Target, a NUDIX family protein from Iridoviridae (possibly one domain of a longer chain): MALCKCCTFYTWNYIKSNEWVGFSEERRMKAGGIILHNGKILIVQTREKKWGFPKGGIETSENVIKCAEREVLEETSLSLSFEDSNKIRISDVTFYVKYLNEDPPDLNLGMIKNPGNDCTGIGWIRLGCLKKMVEKSNSHSDPVLNRSIRMFMKKYAYFF
Starting binder, a 79-residue minibinder: MSKEEIKLLEKVLSFAEKAKSSGMSEEDFVKFLKDFLKKQEGDIGNEAMVIVDLAADVEASYDDFIKGLKEFIKDEKAQ

Backbone model:
Amino acid sequence: MALCKCCTFYTWNYIKSNEWVGFSEERRMKAGGIILHNGKILIVQTREKKWGFPKGGIETSENVIKCAEREVLEETSLSLSFEDSNKIRISDVTFYVKYLNEDPPDLNLGMIKNPGNDCTGIGWIRLGCLKKMVEKSNSHSDPVLNRSIRMFMKKYAYFF
Amino acid sequence: MSKEEIKLLEKVLSFAEKAKSSGMSEEDFVKFLKDFLKKQEGDIGNEAMVIVDLAADVEASYDDFIKGLKEFIKDEKAQ
Repeated sequence: MALCKCCTFYTWNYIKSNEWVGFSEERRMKAGGIILHNGKILIVQTREKKWGFPKGGIETSENVIKCAEREVLEETSLSLSFEDSNKIRISDVTFYVKYLNEDPPDLNLGMIKNPGNDCTGIGWIRLGCLKKMVEKSNSHSDPVLNRSIRMFMKKYAYFF
Repeated sequence: MSKEEIKLLEKVLSFAEKAKSSGMSEEDFVKFLKDFLKKQEGDIGNEAMVIVDLAADVEASYDDFIKGLKEFIKDEKAQ
């Protein structure tokens, strides 16, 4: 079992693009979102492997905030503004932290399931469940959670 | 974390202890803290604001918030 039993997650197989393959992406700094609602945090799965926060590389002619908003939209279907959000840096990723006071719309899996999109899963995880998963990962040779979410939890878990 | 950021968190801790003892509602305290932290220069208040948002999201009691903040500060000072 990759995640907890008490939270709802959707997963799907990676959809390869069969179209002409373009340039490899240049390595860039990354941006993303840490999105909280009602004691839960939104996480995504990358390439059927590890779970973490939505994030991706900053593209030419976009700034850090626009990259975070775009990556969140592409990987979660949520259209959010980070203009008034506080940010933290974890490794090479700038994360905007946003608390949603109102219920978010249902996640649009059809919008996310695109050929070539690295996202292969999504769900709201309870912060208490995530804390337990991080504690178990310390004794696991192949952790389910990626490095940035583990670092976030190590630092801030005192507060939930 | 800089020494200035740690001192800010110690002030937040002091505010939480006073607010608890005076019977201030947790909702009013969160509003007070957010207003106070927005006035800090530069990025000094960013970490504290994230902490407040996390605690408010889970509706932490004063006791839980104070305990968590003490542990956080202890760890940061040990760096």

The site on the target combined strand residues (L36, H37, K40, K87, I88, V97, Y99), helix residues (L127, F152, K155, Y156) and loop residues (N38, G39, N86, Y158, F159, F160). It was largely greasy and aromatic, with polar groups and lysines around it. The starting binder met it with helices 3 and 4. From helix 3, L54 sat among the target's L36, F152, Y156 and F160, E47 formed a salt bridge with K155, and D57 bonded to the backbone of G39. From helix 4, F72 lay against K155, Y156, Y158 and F159, and D75 hydrogen-bonded to Y158. Every structure here is a computed model, and every ranking of mutants derives from scores on those models, not from a binding measurement. Each mutant was compared with the incumbent, the best-scoring design up to that point.

The first mutant carried L54E, in the middle of helix 3. L54 touched the target's L36, F152, Y156 and F160. The mutant scored far below the starting design, which remained the incumbent. The model gave no trustworthy placement for E54, so its new contacts are unknown. A likely reason is that a charged side chain suits these greasy neighbors poorly.

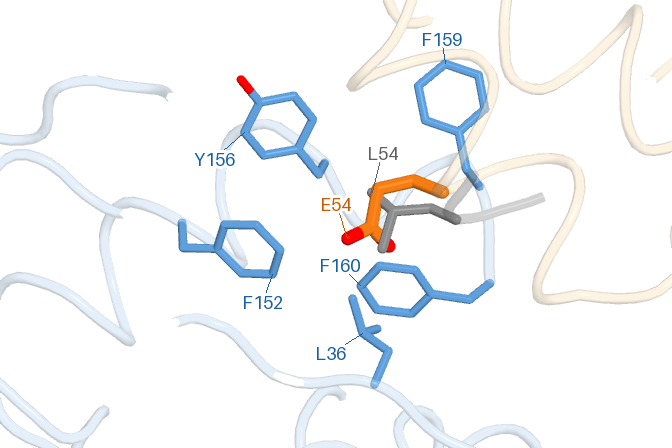
L54E, with the mutant laid onto the earlier design's pose: old side chain gray, new one orange, and the target's L36, F152, Y156, F159 and F160 blue. Dashes in these pictures mark polar contacts in a single prediction; the text counts only contacts that most of the models share.

The next change was A60M, in the loop between helices 3 and 4. A60 had no lasting contact with the target. Computed binding went up by a large margin, and A60M was carried forward in the new incumbent. M60 now rested on the target's F159. The longer, nonpolar side chain probably gained by covering an aromatic surface that alanine was too short to reach.

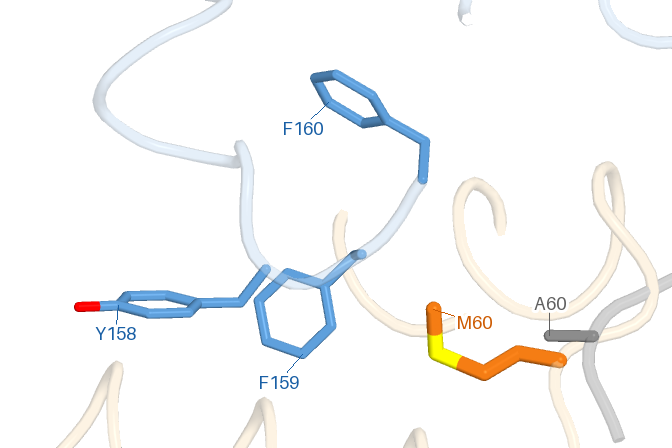
A60M, with the target's Y158, F159 and F160.

E47K reversed the charge at a helix 3 position where E47 had made a salt bridge with the target's K155. Predicted binding was weaker, and the change was dropped. K47 made only slight contact with the target's I88 and Y156. Elsewhere, V50 reached Y156, and the binder's E76 formed its own salt bridge with K155. Placing a positive side chain near the target's lysine was probably unfavorable, and the new E76 bridge did not make up for it in the score.

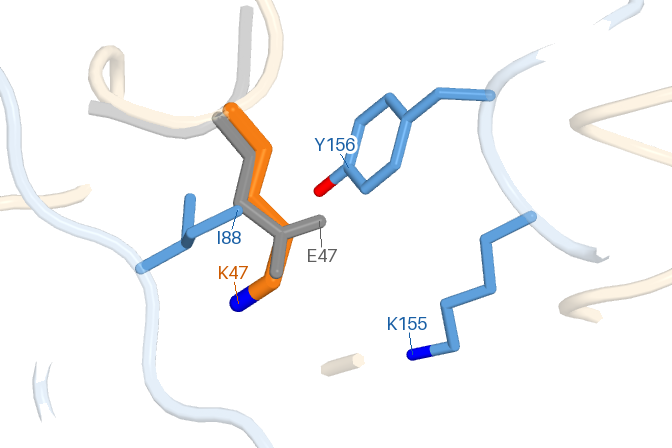
E47K, with the target's I88, K155 and Y156.

V50T came next, also on helix 3, where V50 lay against the target's V97. This mutant scored above the incumbent and replaced it. T50 hydrogen-bonded to the target's N86 and touched Y156. Nearby, N46 gained two hydrogen bonds, one from its backbone to N86 and one from its side chain to the backbone of K87. L54 regained contact with L36, while F72 lost Y156. Threonine is close to valine in size but has a hydroxyl, which probably suited the polar N86.

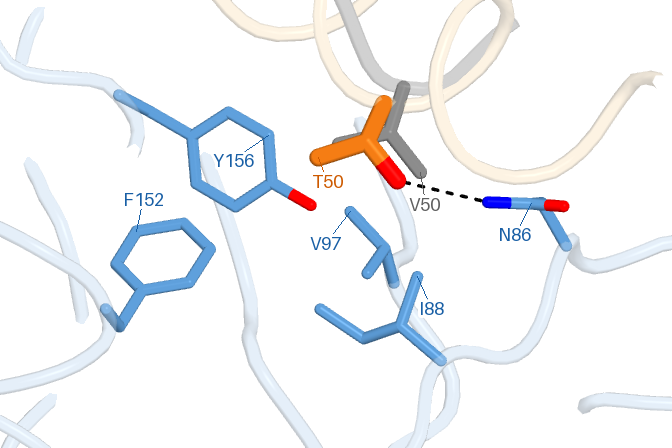
V50T, with the target's N86, I88, V97, F152 and Y156.

L54Y returned to the central leucine, which was still in contact with the target's L36, F152, Y156 and F160. The result fell far below the incumbent, and leucine was kept. Y54 could not be placed with confidence, so the model shows no new contacts to interpret. Tyrosine is aromatic like several of its neighbors, but it is also larger than leucine and carries a hydroxyl; its bulk may have been too much for this spot.

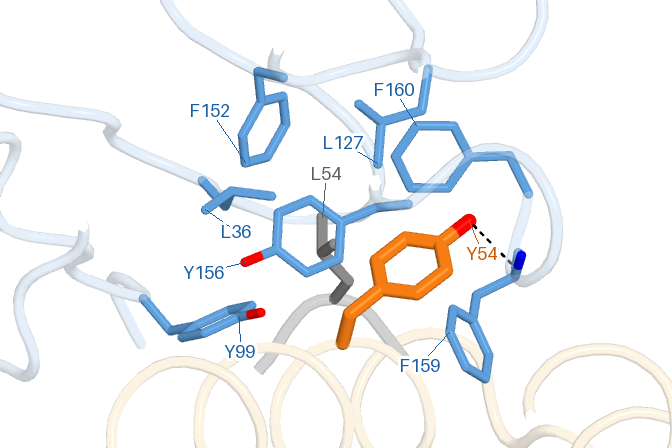
L54Y, with the target's L36, Y99, L127, F152, Y156, F159 and F160.

N46D changed a side-chain amide to an acid near the start of helix 3. N46 touched the target's N86, bonded to it through its backbone, and used its side chain to bond to the backbone of K87. Computed binding went down, and N46 stayed. D46 kept the side-chain bond and the contact with N86 but lost the backbone bond. T50 lost its bond to N86, and L54 and D57 both lost L36. A new salt bridge between the binder's D43 and the target's K87 did not offset this. The lost hydrogen bonds are the likeliest reason.

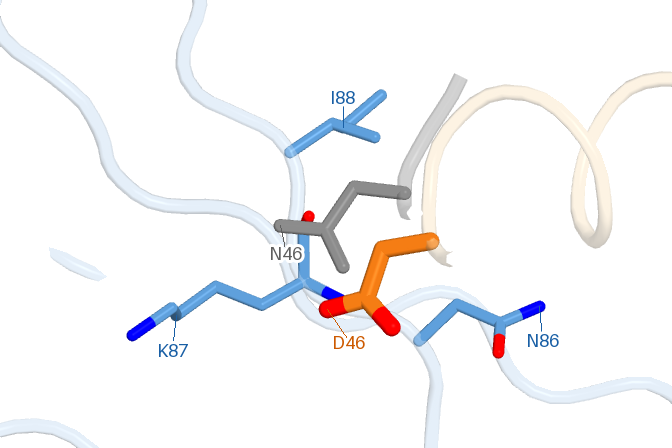
N46D, with the target's N86, K87 and I88.

The next mutant combined three helix 4 changes, G68M + L69T + F72E. G68 only grazed the target's Y158 and F159, L69 lay against F159, and F72 covered Y158 and F159. Together they scored far below the incumbent, and none was kept. None of the three new side chains had a reliable position. Exchanging an aromatic ring for an acid beside aromatic residues is a plausible cause, but the mutant cannot separate F72E from its companions.

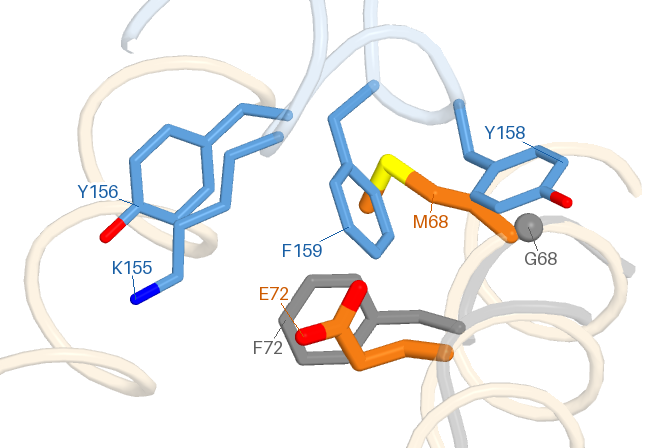
F72E and G68M, with the mutant laid onto the earlier design's pose and the target's K155, Y156, Y158 and F159.

D75Y changed a residue near the end of helix 4. D75 both touched the target's Y158 and hydrogen-bonded to it. Predicted binding was far weaker, and D75 was retained. The model could not settle where Y75 belonged. The small acid was probably better suited to this polar contact than a bulky ring.

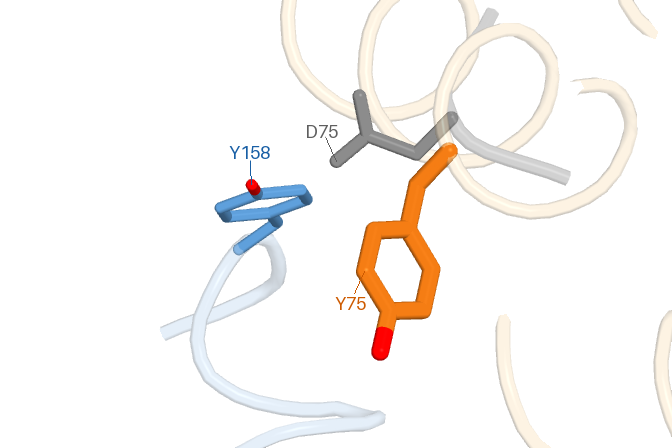
D75Y, with the target's Y158.

N46Y put a large aromatic side chain where N46 had made its two hydrogen bonds, to the target's N86 and to the backbone of K87. The mutant scored far below the incumbent and was discarded. Y46 lay against K87, but both bonds were gone, as was T50's bond to N86. D53 lost Y99 and D57 lost L36, though D57 gained a hydrogen bond to Y99 and F72 touched Y156 again. Tyrosine's size probably prevented it from replacing the compact, polar asparagine.

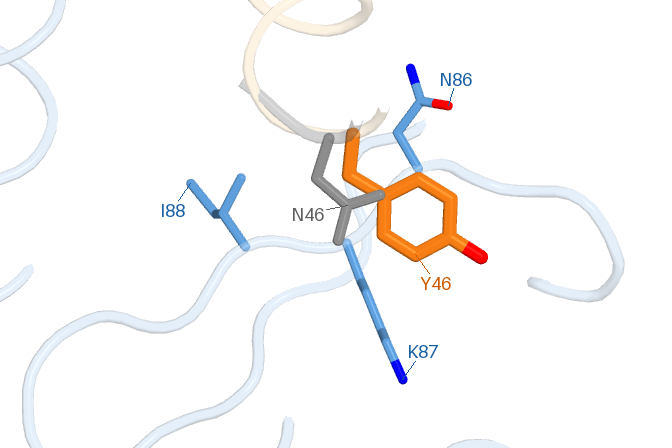
N46Y, with the target's N86, K87 and I88.

N46Q kept the amide but lengthened the side chain, at the same position and with the same starting contacts. Even so, computed binding dropped, and asparagine stayed. Q46 still touched the target's N86 and still bonded to the backbone of K87, but its own backbone bond to N86 disappeared. T50 also lost N86, and L54 and D57 lost L36. D53 gained a bond to N86, and L54's backbone gained one to Y99. The extra length probably disturbed a close-fitting polar contact.

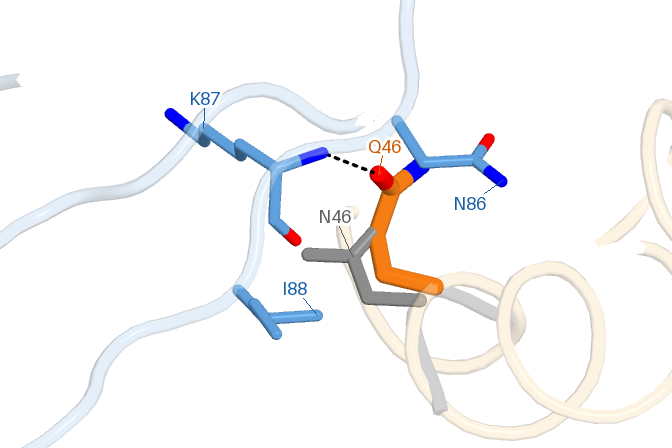
N46Q, with the target's N86, K87 and I88.

E47H revisited the residue that formed a salt bridge with the target's K155 and a hydrogen bond to Y156. This time the score rose above the incumbent's, and H47 was carried forward. H47 kept the bond to Y156 but not the salt bridge, which the binder's E76 now made instead. T50 also reached F152, and L54 reached L127. Histidine probably worked by keeping a polar partner for Y156, with E76 left to answer the lysine's charge.

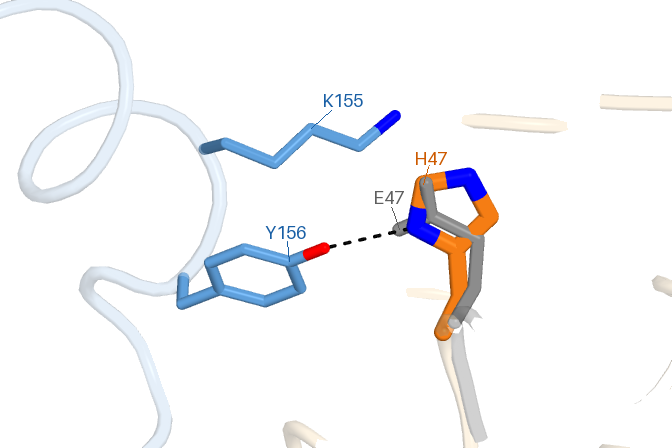
E47H, with the target's K155 and Y156.

A56Q + D57T + Y62H changed two helix 3 residues and one on helix 4. A56 touched the target's Y99. D57 touched L36, H37, G39 and Y99, its side chain bonded to the backbone of H37, N38, G39 and K40, and its backbone bonded to that of G39. Y62 had no lasting contact. The trio scored above the incumbent, and all three changes were kept. Q56 still met Y99, and H62 still met nothing. T57 kept the backbone bond to G39 and touched L36, G39, Y99 and L127, but its side-chain bonds were gone. D53 exchanged Y99 for V97. The contacts do not explain the gain, and no single change can be credited with it.

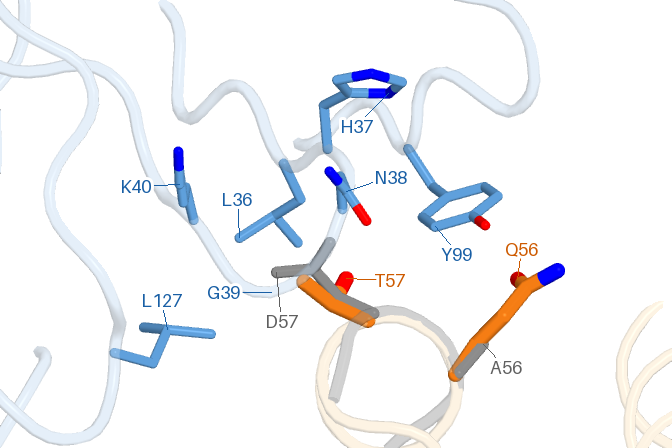
D57T and A56Q, with the target's L36, H37, N38, G39, K40, Y99 and L127.

G68S + L69F + E71K altered helix 4. G68 only brushed the target's Y158 and F159, L69 met F159, and E71 met Y158. This mutant scored far below the incumbent, and all three changes were rejected. S68 bonded to the backbone of Y158 and touched F159, while F69 and K71 kept the partners of the residues they replaced. Elsewhere, L54 lost F159 and T57 lost L127. Those losses may have contributed, but the contacts do not account for so large a fall or show which change caused it.

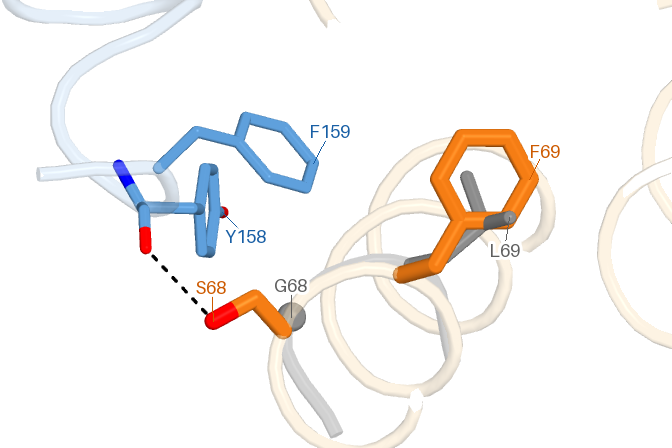
G68S and L69F, with the target's Y158 and F159.

T57W + E71Y + D75V spanned both helices. T57 touched the target's L36, G39, Y99 and L127 and shared a backbone bond with G39, E71 rested on Y158, and D75 touched and hydrogen-bonded to Y158. Predicted binding was much weaker, and the incumbent stood. W57 kept those four neighbors and added H37, but the bond to G39 was lost. Y71 still met Y158, whereas V75 met nothing lastingly. L54 lost L36 and L127 while gaining Y99, and D53 exchanged V97 for Y99. The loss of two polar contacts is a reasonable explanation, though the three changes cannot be told apart.

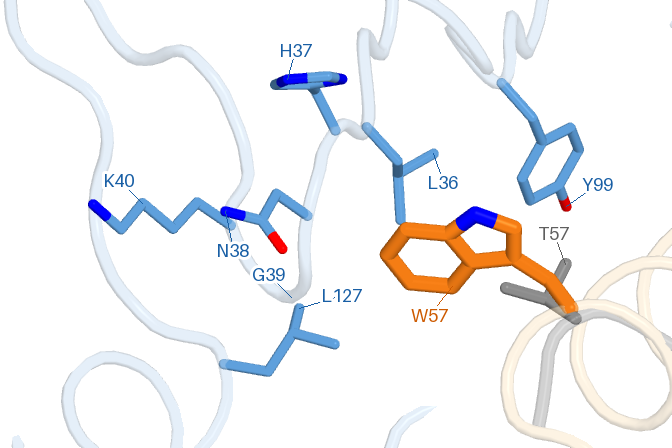
T57W, with the old binder laid onto the new pose and the target's L36, H37, N38, G39, K40, Y99 and L127.

M60R tested a charged side chain in the loop, where M60 covered the target's F159. The mutant scored below the incumbent, and methionine was kept. R60 turned to F160, touching it and bonding to its backbone. V58 lost F160, and F72 lost Y158. A charged group was probably a poorer cover for this aromatic patch than methionine, despite the added hydrogen bond.

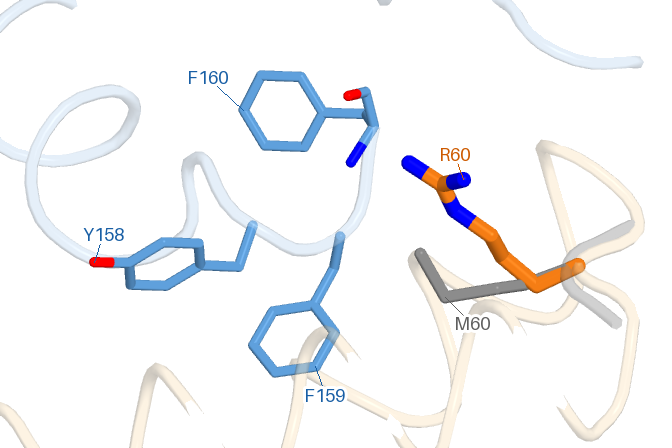
M60R, with the target's Y158, F159 and F160.

T57L + G68V + L69W again joined the two helices. T57 had the contacts already described, including the backbone bond with G39; G68 grazed the target's Y158 and F159; and L69 lay against F159. Computed binding went down, and none of the changes was adopted. L57 touched L36, H37, G39, K40, I41 and Y99 but lost the G39 bond. V68 met F159, while W69 had no dependable contact. H47 gained contact with Y156, D53 with L36 and A55 with F160, but L54 lost L36, L127 and F159. The weakened contacts around L54 may be the reason, whichever change produced them.

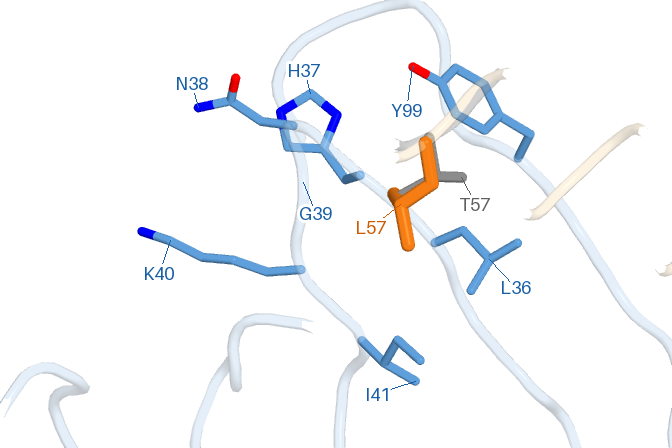
T57L, with the target's L36, H37, N38, G39, K40, I41 and Y99.

N46S shortened the side chain at position 46, where N46 touched the target's N86 and K87 and bonded to N86 and to the backbone of K87. The score was essentially level with the incumbent's, so N46 stayed. S46 kept both hydrogen bonds and added one from its side chain to N86, but no longer lay against N86 or K87. A small polar residue probably serves here much as asparagine does.

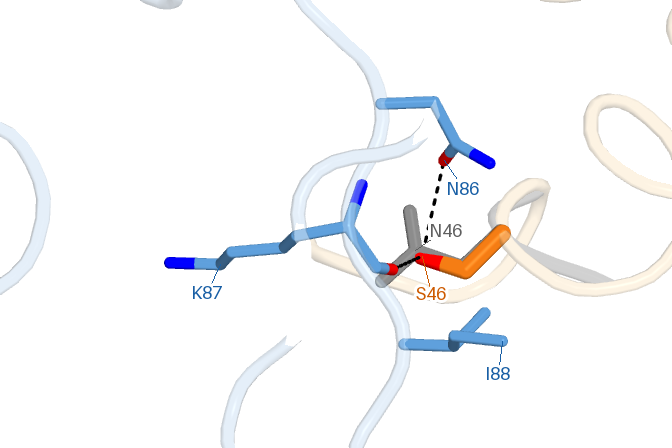
N46S, with the target's N86, K87 and I88.

E71Y, on helix 4, was tried by itself. E71 rested against the target's Y158 and had no salt bridge to lose. Computed binding hardly moved, and E71 was retained. Y71 met the same Y158, so one contact probably stood in for the other. This also makes E71Y an unlikely main cause of the large drop seen when it was combined with T57W and D75V.

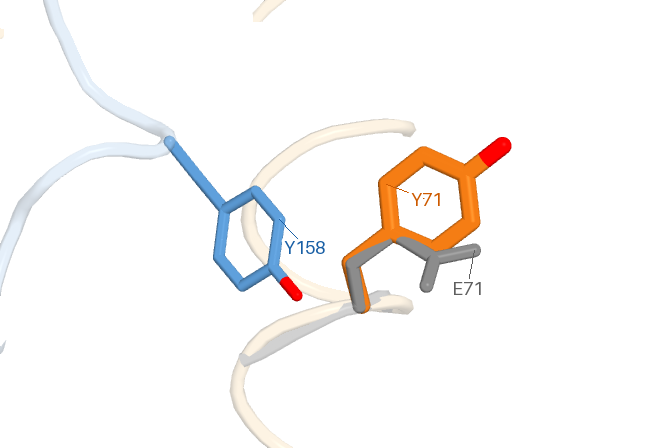
E71Y, with the target's Y158.

The best design was therefore the incumbent carrying E47H, V50T, A56Q, D57T, A60M and Y62H, which scored far above the starting binder: MSKEEIKLLEKVLSFAEKAKSSGMSEEDFVKFLKDFLKKQEGDIGNHAMTIVDLAQTVEMSHDDFIKGLKEFIKDEKAQ

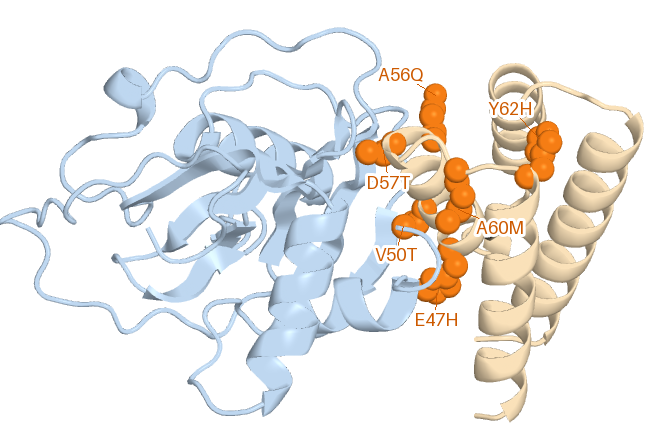
The whole final complex, with the target pale blue, the binder pale orange, and the side chains that differ from the start shown as orange spheres.

The predictions favor a binder that fills the target's greasy center and meets its polar rim with small, well-matched groups. At position 54, leucine faces L36, L127, F152, Y156, F159 and F160; both glutamate and tyrosine scored far worse there, so charge and extra bulk are best avoided. At position 60, methionine covers F159 better than alanine or arginine did.

Along the rim, position 46 favors a small polar residue. Asparagine and serine scored alike and kept the backbone bond to N86, whereas aspartate, glutamine and tyrosine lost it and scored lower. Threonine at 50 was preferred to valine and bonds to N86. At 47, histidine scored above glutamate and lysine scored below it, while E76 supplies the negative partner for K155. Aspartate at 75 suits Y158, and tyrosine there did not. Position 71 is more tolerant, accepting glutamate or tyrosine against Y158.

Other lessons are less certain because changes came together. Threonine at 57 belonged to a favorable trio, while tryptophan and leucine there appeared only in weaker mutants that lost the bond with G39. Replacements for G68, L69 and F72 likewise appeared only in weaker combinations, so keeping the original residues is the cautious choice, not a proven need.